# A helical minibinder for type III pantothenate kinase

The starting design is a 79-residue helical minibinder that sits against type III pantothenate kinase from Anaplasma phagocytophilum, mainly along one target helix and the loop before it. The structures here are models, so every effect on binding is a prediction and not a measurement.

Target sequence: MLAIVDVGNTNIKFTLYVDGEFSESWYISTYHERTASELYAILRVLASQANINIHHLVGAAVSSVFPAVNGSITEMFKSFFNIVPVFITSAHASLLGINICLAQNTIGSDRLADIVAARTLYPDRDLLVIDMGTITVFNLVNKNGDLYGQVLSPGLACLVKSVRLCTAALPQVCVNKPTTKVISDATASSLESGLYWGYLSMVEGVIQRILKEESGKSLQTVATGGASNFFRDTTHVLSIDKLLTTKGILQIYRKLIENEEGR

Starting binder sequence: SEELRERLKRLMSELIEIGGEALKDGDVEDLDIAISVYEAVLKHLRNNPNPLYEAVIEYIEIMLKVMRKRREERRRRRR

This is the structural model for those sequences.
């Protein structure tokens, strides 16, 4: 059994890999003061409720873009499971056949994980990999493994928060898929509609502009991230894989372990 | 029983939320409330033993230690 941990700026996502299958994923908020004991307690009880014996863990793979919590994650795995977690970084890109051709020549480990998984799903393809998380990320990867371009936009949760920061006059809303109409006559549902359709339109509009710029290529699109759920039934051009990042973390972990043993 | 498993899932969802909010953003008074809720649940579960409570009791015991330590740290900041 393996633990797969995706530490984002907003949420820590835990997933277990048990007998060739992924468990449900568990989300807790990311913040500096998370302790090893707290992380253990949450993971232990959530796994128990899913009828998973967490003490069968033999390894852990971590992707983290929030360094302040990494010590607590490491201490949790060491103290409660006697496991040294493996942290993936952009330095692992070349081992996975990925060449980072961006001006800054680095990416978040979660973005590397998305790309690695997407290349496994769609081998020998030029790819547009989209992660609809805290930031909406569009990554362009050619069939040779060159990450050669990207677009960065706000995530849906950031857009929702921005309304609260800009005005006190509007209600707090949860963005839900509208049932039938864009236009509404009530303040809360008008705001929900605008945030939902505005975000969907932004993502679709950016995709269309990318496809136009890359008109000489047959790009395969794949999307992940929490907000990708809203696109499952409403677009025909976007392949969605909710486990993309998690699959990528596992694949990188396996490659790292194989590489160490092979040497 | 299946009913008890569902009630425990609902209980755990609420406890994780209450404890998490208090630890993240709560002042001393918020931590006092969360600790009191956890203590009441723990007392009830201990007085009504059931094998299904084992992981829940462990969770509560660990989290009470974490919240009490955090409360003491925040009390010191106020002095």

On the binder's first helix, Leu8, Lys9, Met12 and Ile16 meet the target's Val45, Leu46 and Gln49, while Lys24 lies against the target's Tyr31. On its third helix, Ala55, Tyr59, Ile62 and Met63 cover the target helix from Ser37 to Val45. Salt bridges join the binder's Glu58 to the target's Arg44, and the binder's Arg70 and Arg74 to the target's Glu33. Each candidate is made from, and compared with, the best design so far, called the parent.

1. What happens with Ala55→Trp and Tyr59→Asp, both on the binder's third helix? The calculation strongly disfavors the pair, and the starting design remains the parent. Ala55 rests on the target's Val45, and Tyr59 covers its Ala41, Ile42 and Val45. The candidate cannot be placed reliably, so its contacts are unknown. Putting a charge against that nonpolar patch is a plausible cause, although the bulky tryptophan could also interfere.

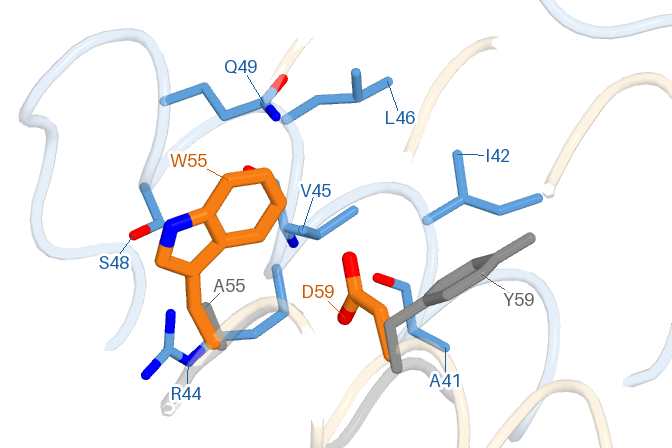
Ala55→Trp and Tyr59→Asp are laid onto the parent's pose near the target's Ala41, Ile42 and Val45, with old side chains gray, new ones orange and target residues blue. The close-ups each come from a single predicted structure, whose polar contacts are dashed; the text follows the consensus of the predictions, so the two can differ.

2. How does the binder fare with Met12→Ala on its first helix and Glu73→Arg on its third? The predicted effect is positive, and both replacements enter the parent. Methionine lies against the target's Val45 and Gln49, whereas alanine only grazes Val45, and the hydrogen bond from the binder's Leu8 to Gln49 disappears. Position 73 has no lasting contact with the target in either form. These contacts do not explain the gain, and neither replacement can be credited alone.

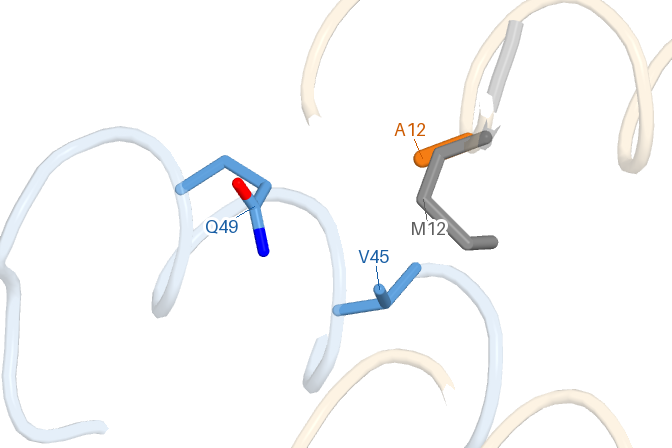
The binder's Met12→Ala is shown beside the target's Val45 and Gln49.

3. What comes of Glu58→Trp with Met63→Asn on the third helix? The predicted effect is strongly negative, so the parent stays. Glu58 pairs with the target's Arg44, and Met63 leans on the target's Glu38. No dependable bound structure emerges for the candidate. Tryptophan cannot supply the negative charge, and asparagine is shorter and more polar than methionine, so either change might unsettle the helix's fit.

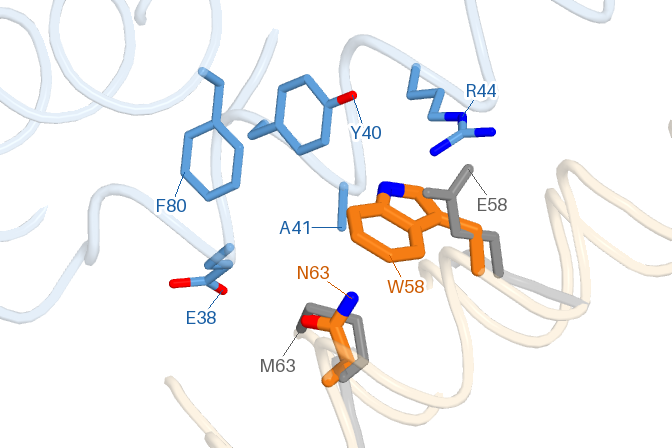
Glu58→Trp and Met63→Asn appear with the target's Glu38, Tyr40, Ala41 and Arg44.

4. What if Tyr59→Met is combined with Ile62→Trp, one helical turn away? This candidate is heavily disfavored by the calculation and is set aside. In the parent, these binder residues flank the target's Ala41, with Tyr59 extending to Ile42 and Val45, and Ile62 to Ser37 and Tyr40. The candidate's placement is too uncertain to read contacts from. Both new side chains are hydrophobic, which suggests that shape matters here as well as nonpolar character.

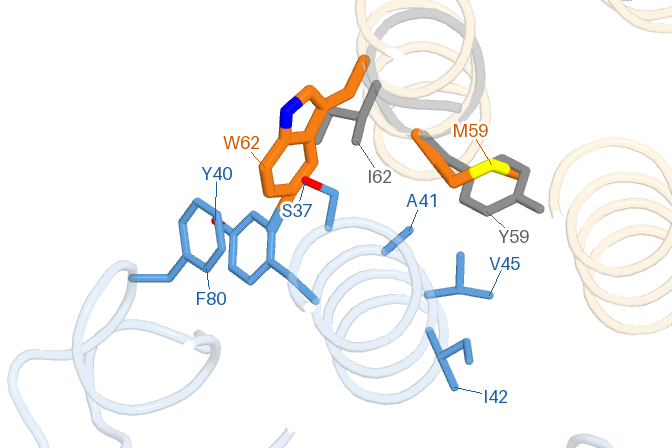
Tyr59→Met and Ile62→Trp are drawn near the target's Ser37, Tyr40, Ala41, Ile42 and Val45.

5. What do Leu23→Val on the first helix and Ile62→Leu on the third do? Their predicted effect is negative by a wide margin, and neither is kept. Valine preserves leucine's contact with the target's Tyr31. At binder position 62, however, leucine touches only the target's Ala41, giving up Ser37 and Tyr40. Leucine is the same size as isoleucine but branches farther from the backbone, so a poorer fit is the likelier cause, though this pairing cannot prove it.

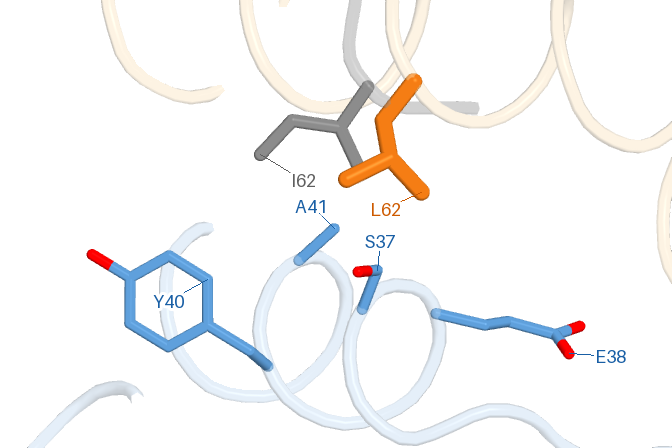
The binder's Ile62→Leu is shown against the target's Ser37, Glu38, Tyr40 and Ala41.

6. Where does the binder stand after Leu23→Gln and, near the end of its third helix, Arg74→Gln? The calculation disfavors the candidate, leaving the parent in place. Gln23 stays against the target's Tyr31 and adds hydrogen bonds to Tyr31 and Glu38. Neutral Gln74 loses the salt bridge to the target's Glu33, and the binder's Arg70 no longer nestles against that residue. The new hydrogen bonds may not repay the looser hold on Glu33 or the cost of shedding water from polar groups.

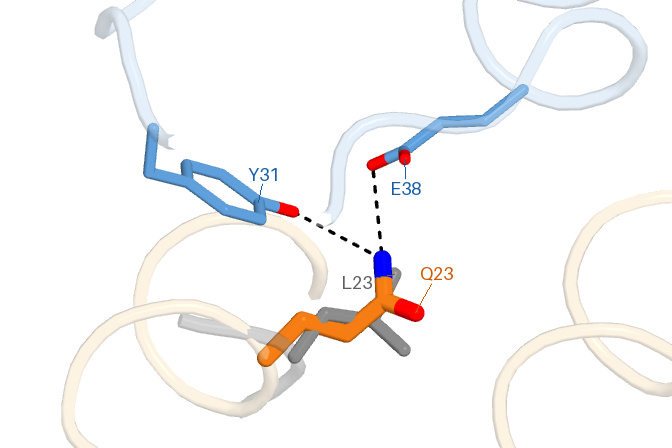
Leu23→Gln is seen with the target's Tyr31 and Glu38.

7. How do Leu23→His and Ala55→Asn work out together? The predicted effect is negative, and the parent is unchanged. His23 keeps the contact with the target's Tyr31 and hydrogen-bonds to its Glu38, which also gains a salt bridge from the binder's Arg70. Asn55 leaves the target's Val45 to touch and hydrogen-bond with Ser48. The added polar contacts do not account for the decline, but they show that more hydrogen bonds need not mean stronger predicted binding.

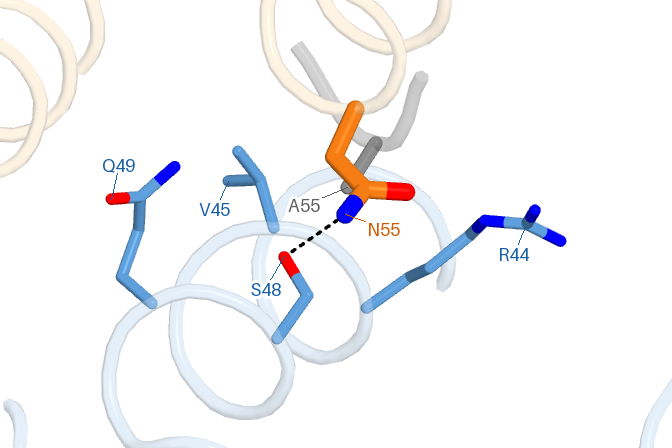
Ala55→Asn is drawn among the target's Arg44, Val45, Ser48 and Gln49.

8. What follows from two acidic replacements, Lys24→Glu on the first helix and Ala55→Asp on the third? The predicted effect is about neutral, and the parent is retained. The binder's Glu24 still rests on the target's Tyr31 and adds a hydrogen bond to Ser29. Asp55 trades the target's Val45 for contact and a hydrogen bond with Ser48, plus a salt bridge to Arg44. That charge pairing may offset the lost nonpolar contact, or the two replacements may simply cancel.

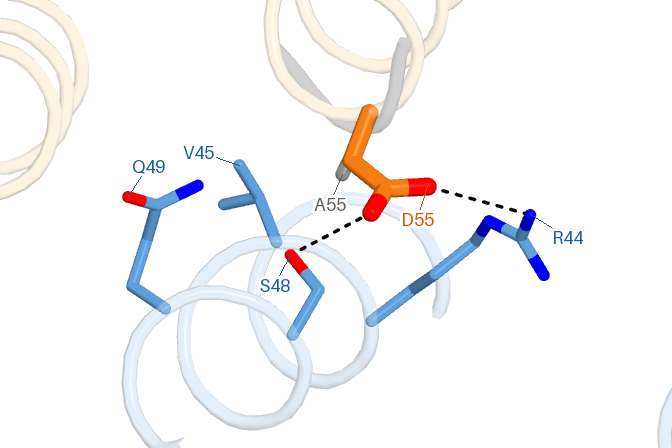
The binder's Ala55→Asp sits near the target's Arg44, Val45 and Ser48.

9. And what of Lys24→Thr with Ala55→Thr? The pair is disfavored by the calculation and goes no further. Thr24 maintains contact with the target's Tyr31. Thr55 shifts from the target's Val45 to a hydrogen bond with Ser48, as asparagine and aspartate do, but lacks aspartate's salt bridge. The binder's Arg74 also lets go of the target's Glu33. Ser48 may be a poor exchange for Val45 on its own, though position 55 never changes alone.

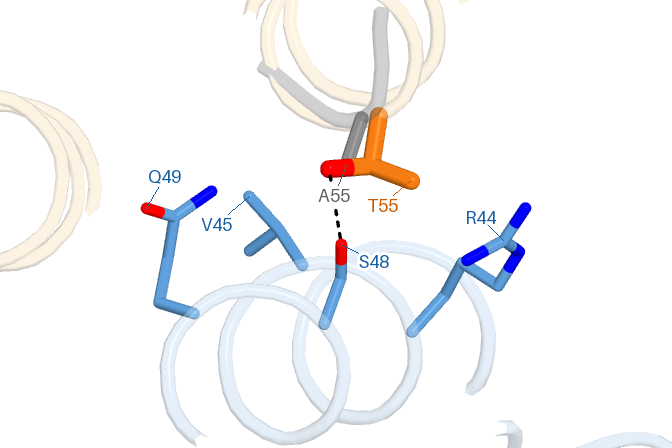
Ala55→Thr is shown alongside the target's Val45 and Ser48.

10. What is the result of Gly20→Thr and Lys24→Arg, both on the first helix? The calculation favors this candidate, which becomes the parent. Gly20 only brushes the target's Tyr31 and Arg34, whereas threonine's hydroxyl can reach out, and Thr20 hydrogen-bonds to Arg34. Arg24 stays on the target's Tyr31 and adds a hydrogen bond to Ser29. The binder's Lys9 also gains a backbone hydrogen bond with the target's Gln49. A better hold on the target loop may explain the gain, with the credit undivided between the replacements.

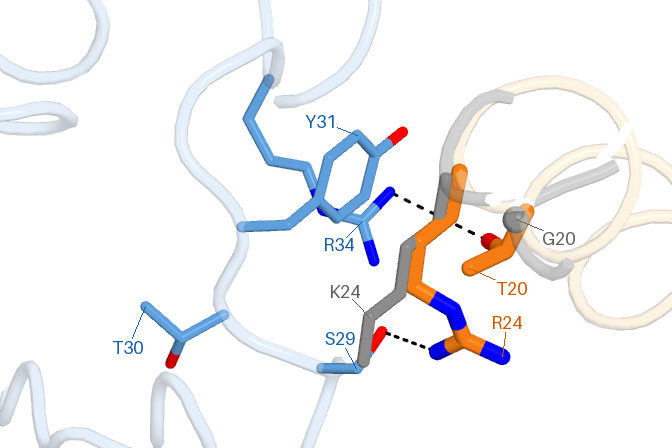
Gly20→Thr and Lys24→Arg face the target's Ser29, Tyr31 and Arg34.

11. How does the binder respond to Thr20→Tyr and Tyr59→Ile? The predicted effect is sharply negative, so the parent keeps both residues. Thr20 bonds to the target's Arg34, and Tyr59 spans its Ala41, Ile42 and Val45. The candidate has no trustworthy position on the target. Isoleucine may cover too little of the patch under the tyrosine ring, in keeping with the other replacements at 59, but a large ring at 20 could also crowd the target loop.

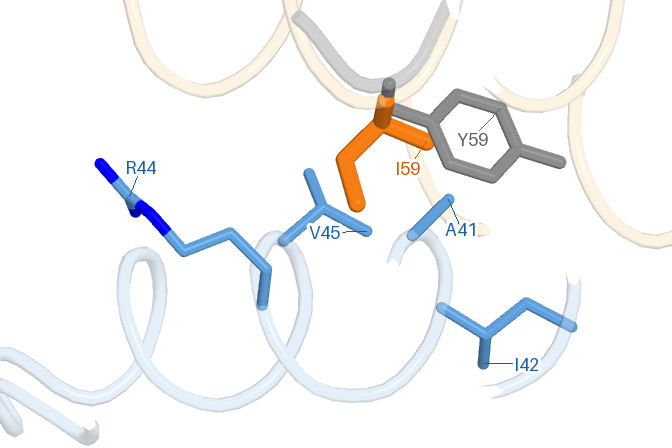
Tyr59→Ile is laid onto the parent's pose by the target's Ala41, Ile42 and Val45.

12. What about Arg24→Tyr on the first helix with Leu64→Ile on the third? The pair is favored by the calculation, and both are carried forward. Tyr24 gives up the hydrogen bond to the target's Ser29 but lies against Tyr31, Glu33, Arg34 and Glu38, hydrogen-bonding to Glu38. Position 64 stays clear of the target, and the binder's Arg74 loses its salt bridge to Glu33. A broad ring with a polar tip probably suits this mixed aromatic and charged surface, although Ile64 could contribute through the binder's fold.

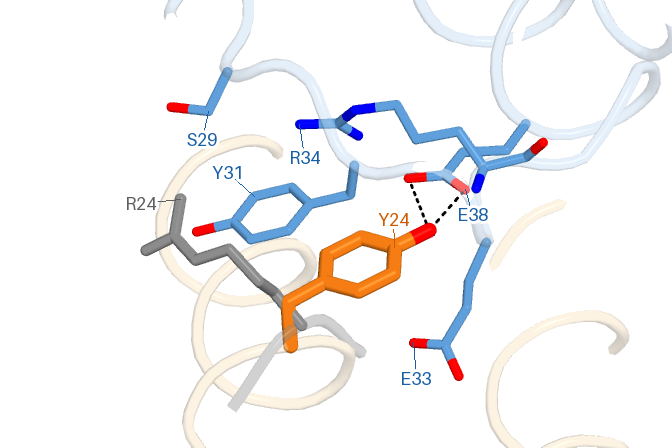
Arg24→Tyr is drawn with the target's Ser29, Tyr31, Glu33, Arg34 and Glu38.

13. What do Glu58→Gly and Met63→Ser bring to the third helix? The calculation disfavors them strongly, and the parent stands. By now Glu58 both hydrogen-bonds to the target's Tyr40 and pairs with its Arg44, while Met63 touches its Glu38 and Ala41. Neither small residue holds any of these contacts, though the binder's Thr20 picks up the target's Tyr31. The lost reach probably drives the decline, and glycine may also weaken the helix.

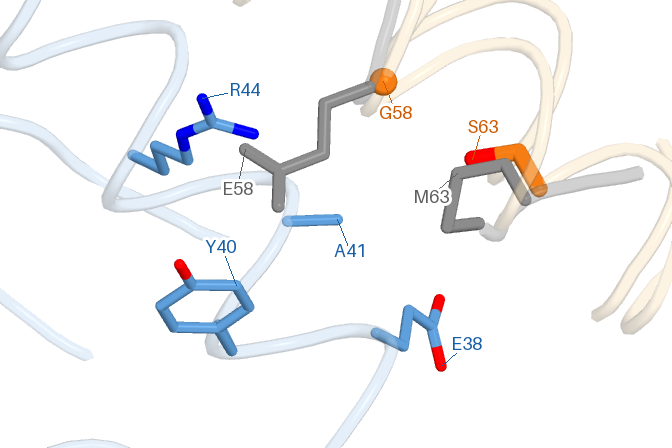
Glu58→Gly and Met63→Ser are shown by the target's Glu38, Tyr40, Ala41 and Arg44.

14. How do Lys9→Leu on the first helix and Ile62→Val on the third turn out? The predicted effect is large and negative, and both are dropped. Leu9 still touches the target's Gln49 but cannot make lysine's salt bridge to the target's Glu24. Val62 keeps the target's Ser37 and Ala41 but misses Tyr40, and the binder's Tyr24 no longer lies against Glu38. New contacts from the binder's Arg5 and Leu8, around the target's Ser48, Gln49 and Asn51, apparently fail to compensate. Valine, like leucine, loses Tyr40, hinting that isoleucine's exact shape matters, though the lost charge may count too.

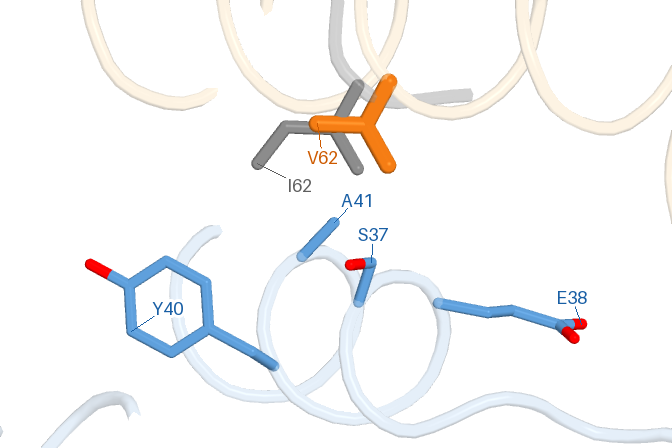
The binder's Ile62→Val appears beside the target's Ser37, Tyr40 and Ala41.

15. What happens with Ala12→Gly on the first helix and Arg70→Met on the third? The candidate is disfavored by the calculation, and the parent holds. Ala12 rests on the target's Val45 in the parent, while glycine merely skims Gln49. Met70 loses the salt bridge to the target's Glu33, although the binder's Leu8 regains its backbone hydrogen bond with Gln49. Removing the methyl group, removing the charge, or both could be responsible.

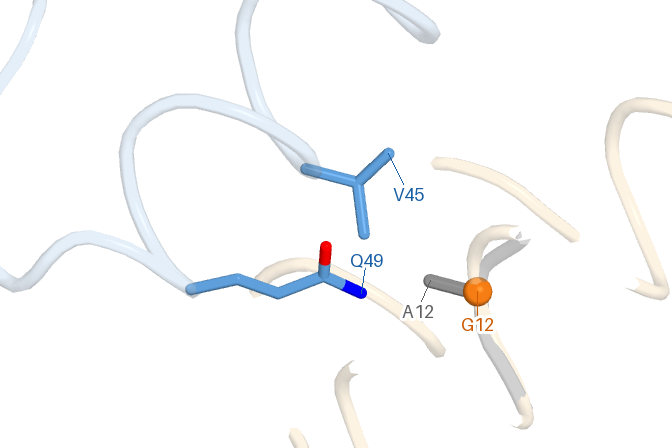
Ala12→Gly is seen next to the target's Val45 and Gln49.

The best design overall is candidate 12, which carries Met12→Ala, Gly20→Thr, Lys24→Tyr, Leu64→Ile and Glu73→Arg. The calculation favors it far above the start, and its interface is modeled with confidence.

Final binder sequence: SEELRERLKRLASELIEIGTEALYDGDVEDLDIAISVYEAVLKHLRNNPNPLYEAVIEYIEIMIKVMRKRRERRRRRRR

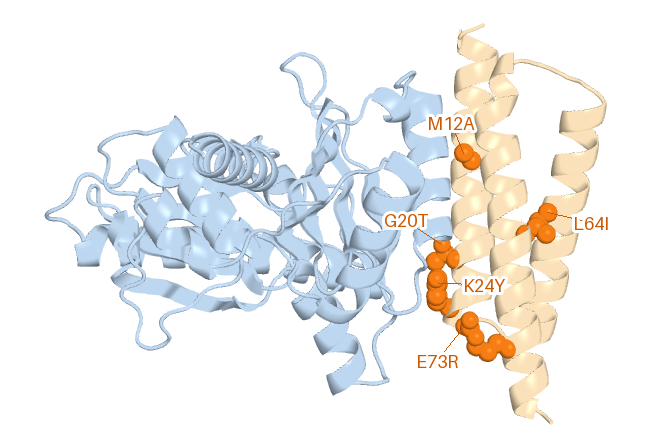
The final complex shows the target in pale blue and the binder in pale orange, with side chains that differ from the start as orange spheres.

What does this target want from a binder? Because the replacements all come in pairs, advice on single positions is inferred. The predictions favor a closely fitted third helix, with aromatic Tyr59 over the target's Ala41, Ile42 and Val45, branched Ile62 against its Ser37, Tyr40 and Ala41, and long, nonpolar Met63 by its Glu38 and Ala41. They also favor complementary charges: the binder's Glu58, Arg70 and Lys9 opposite the target's Arg44, Glu33 and Glu24, respectively.

Around the target's Val45 and Leu46, the favored binder has small Ala12 and Ala55 alongside nonpolar Val56 and Ile16. At the target loop it has Tyr24, offering both a ring and a hydrogen bond, with the modest Thr20 nearby. The predictions argue against reshaping binder positions 59 and 62, even conservatively, and against stripping the charge from 58 or shortening 63. They also give no support to swapping nonpolar residues at 23 or 55 for polar ones merely to add hydrogen bonds.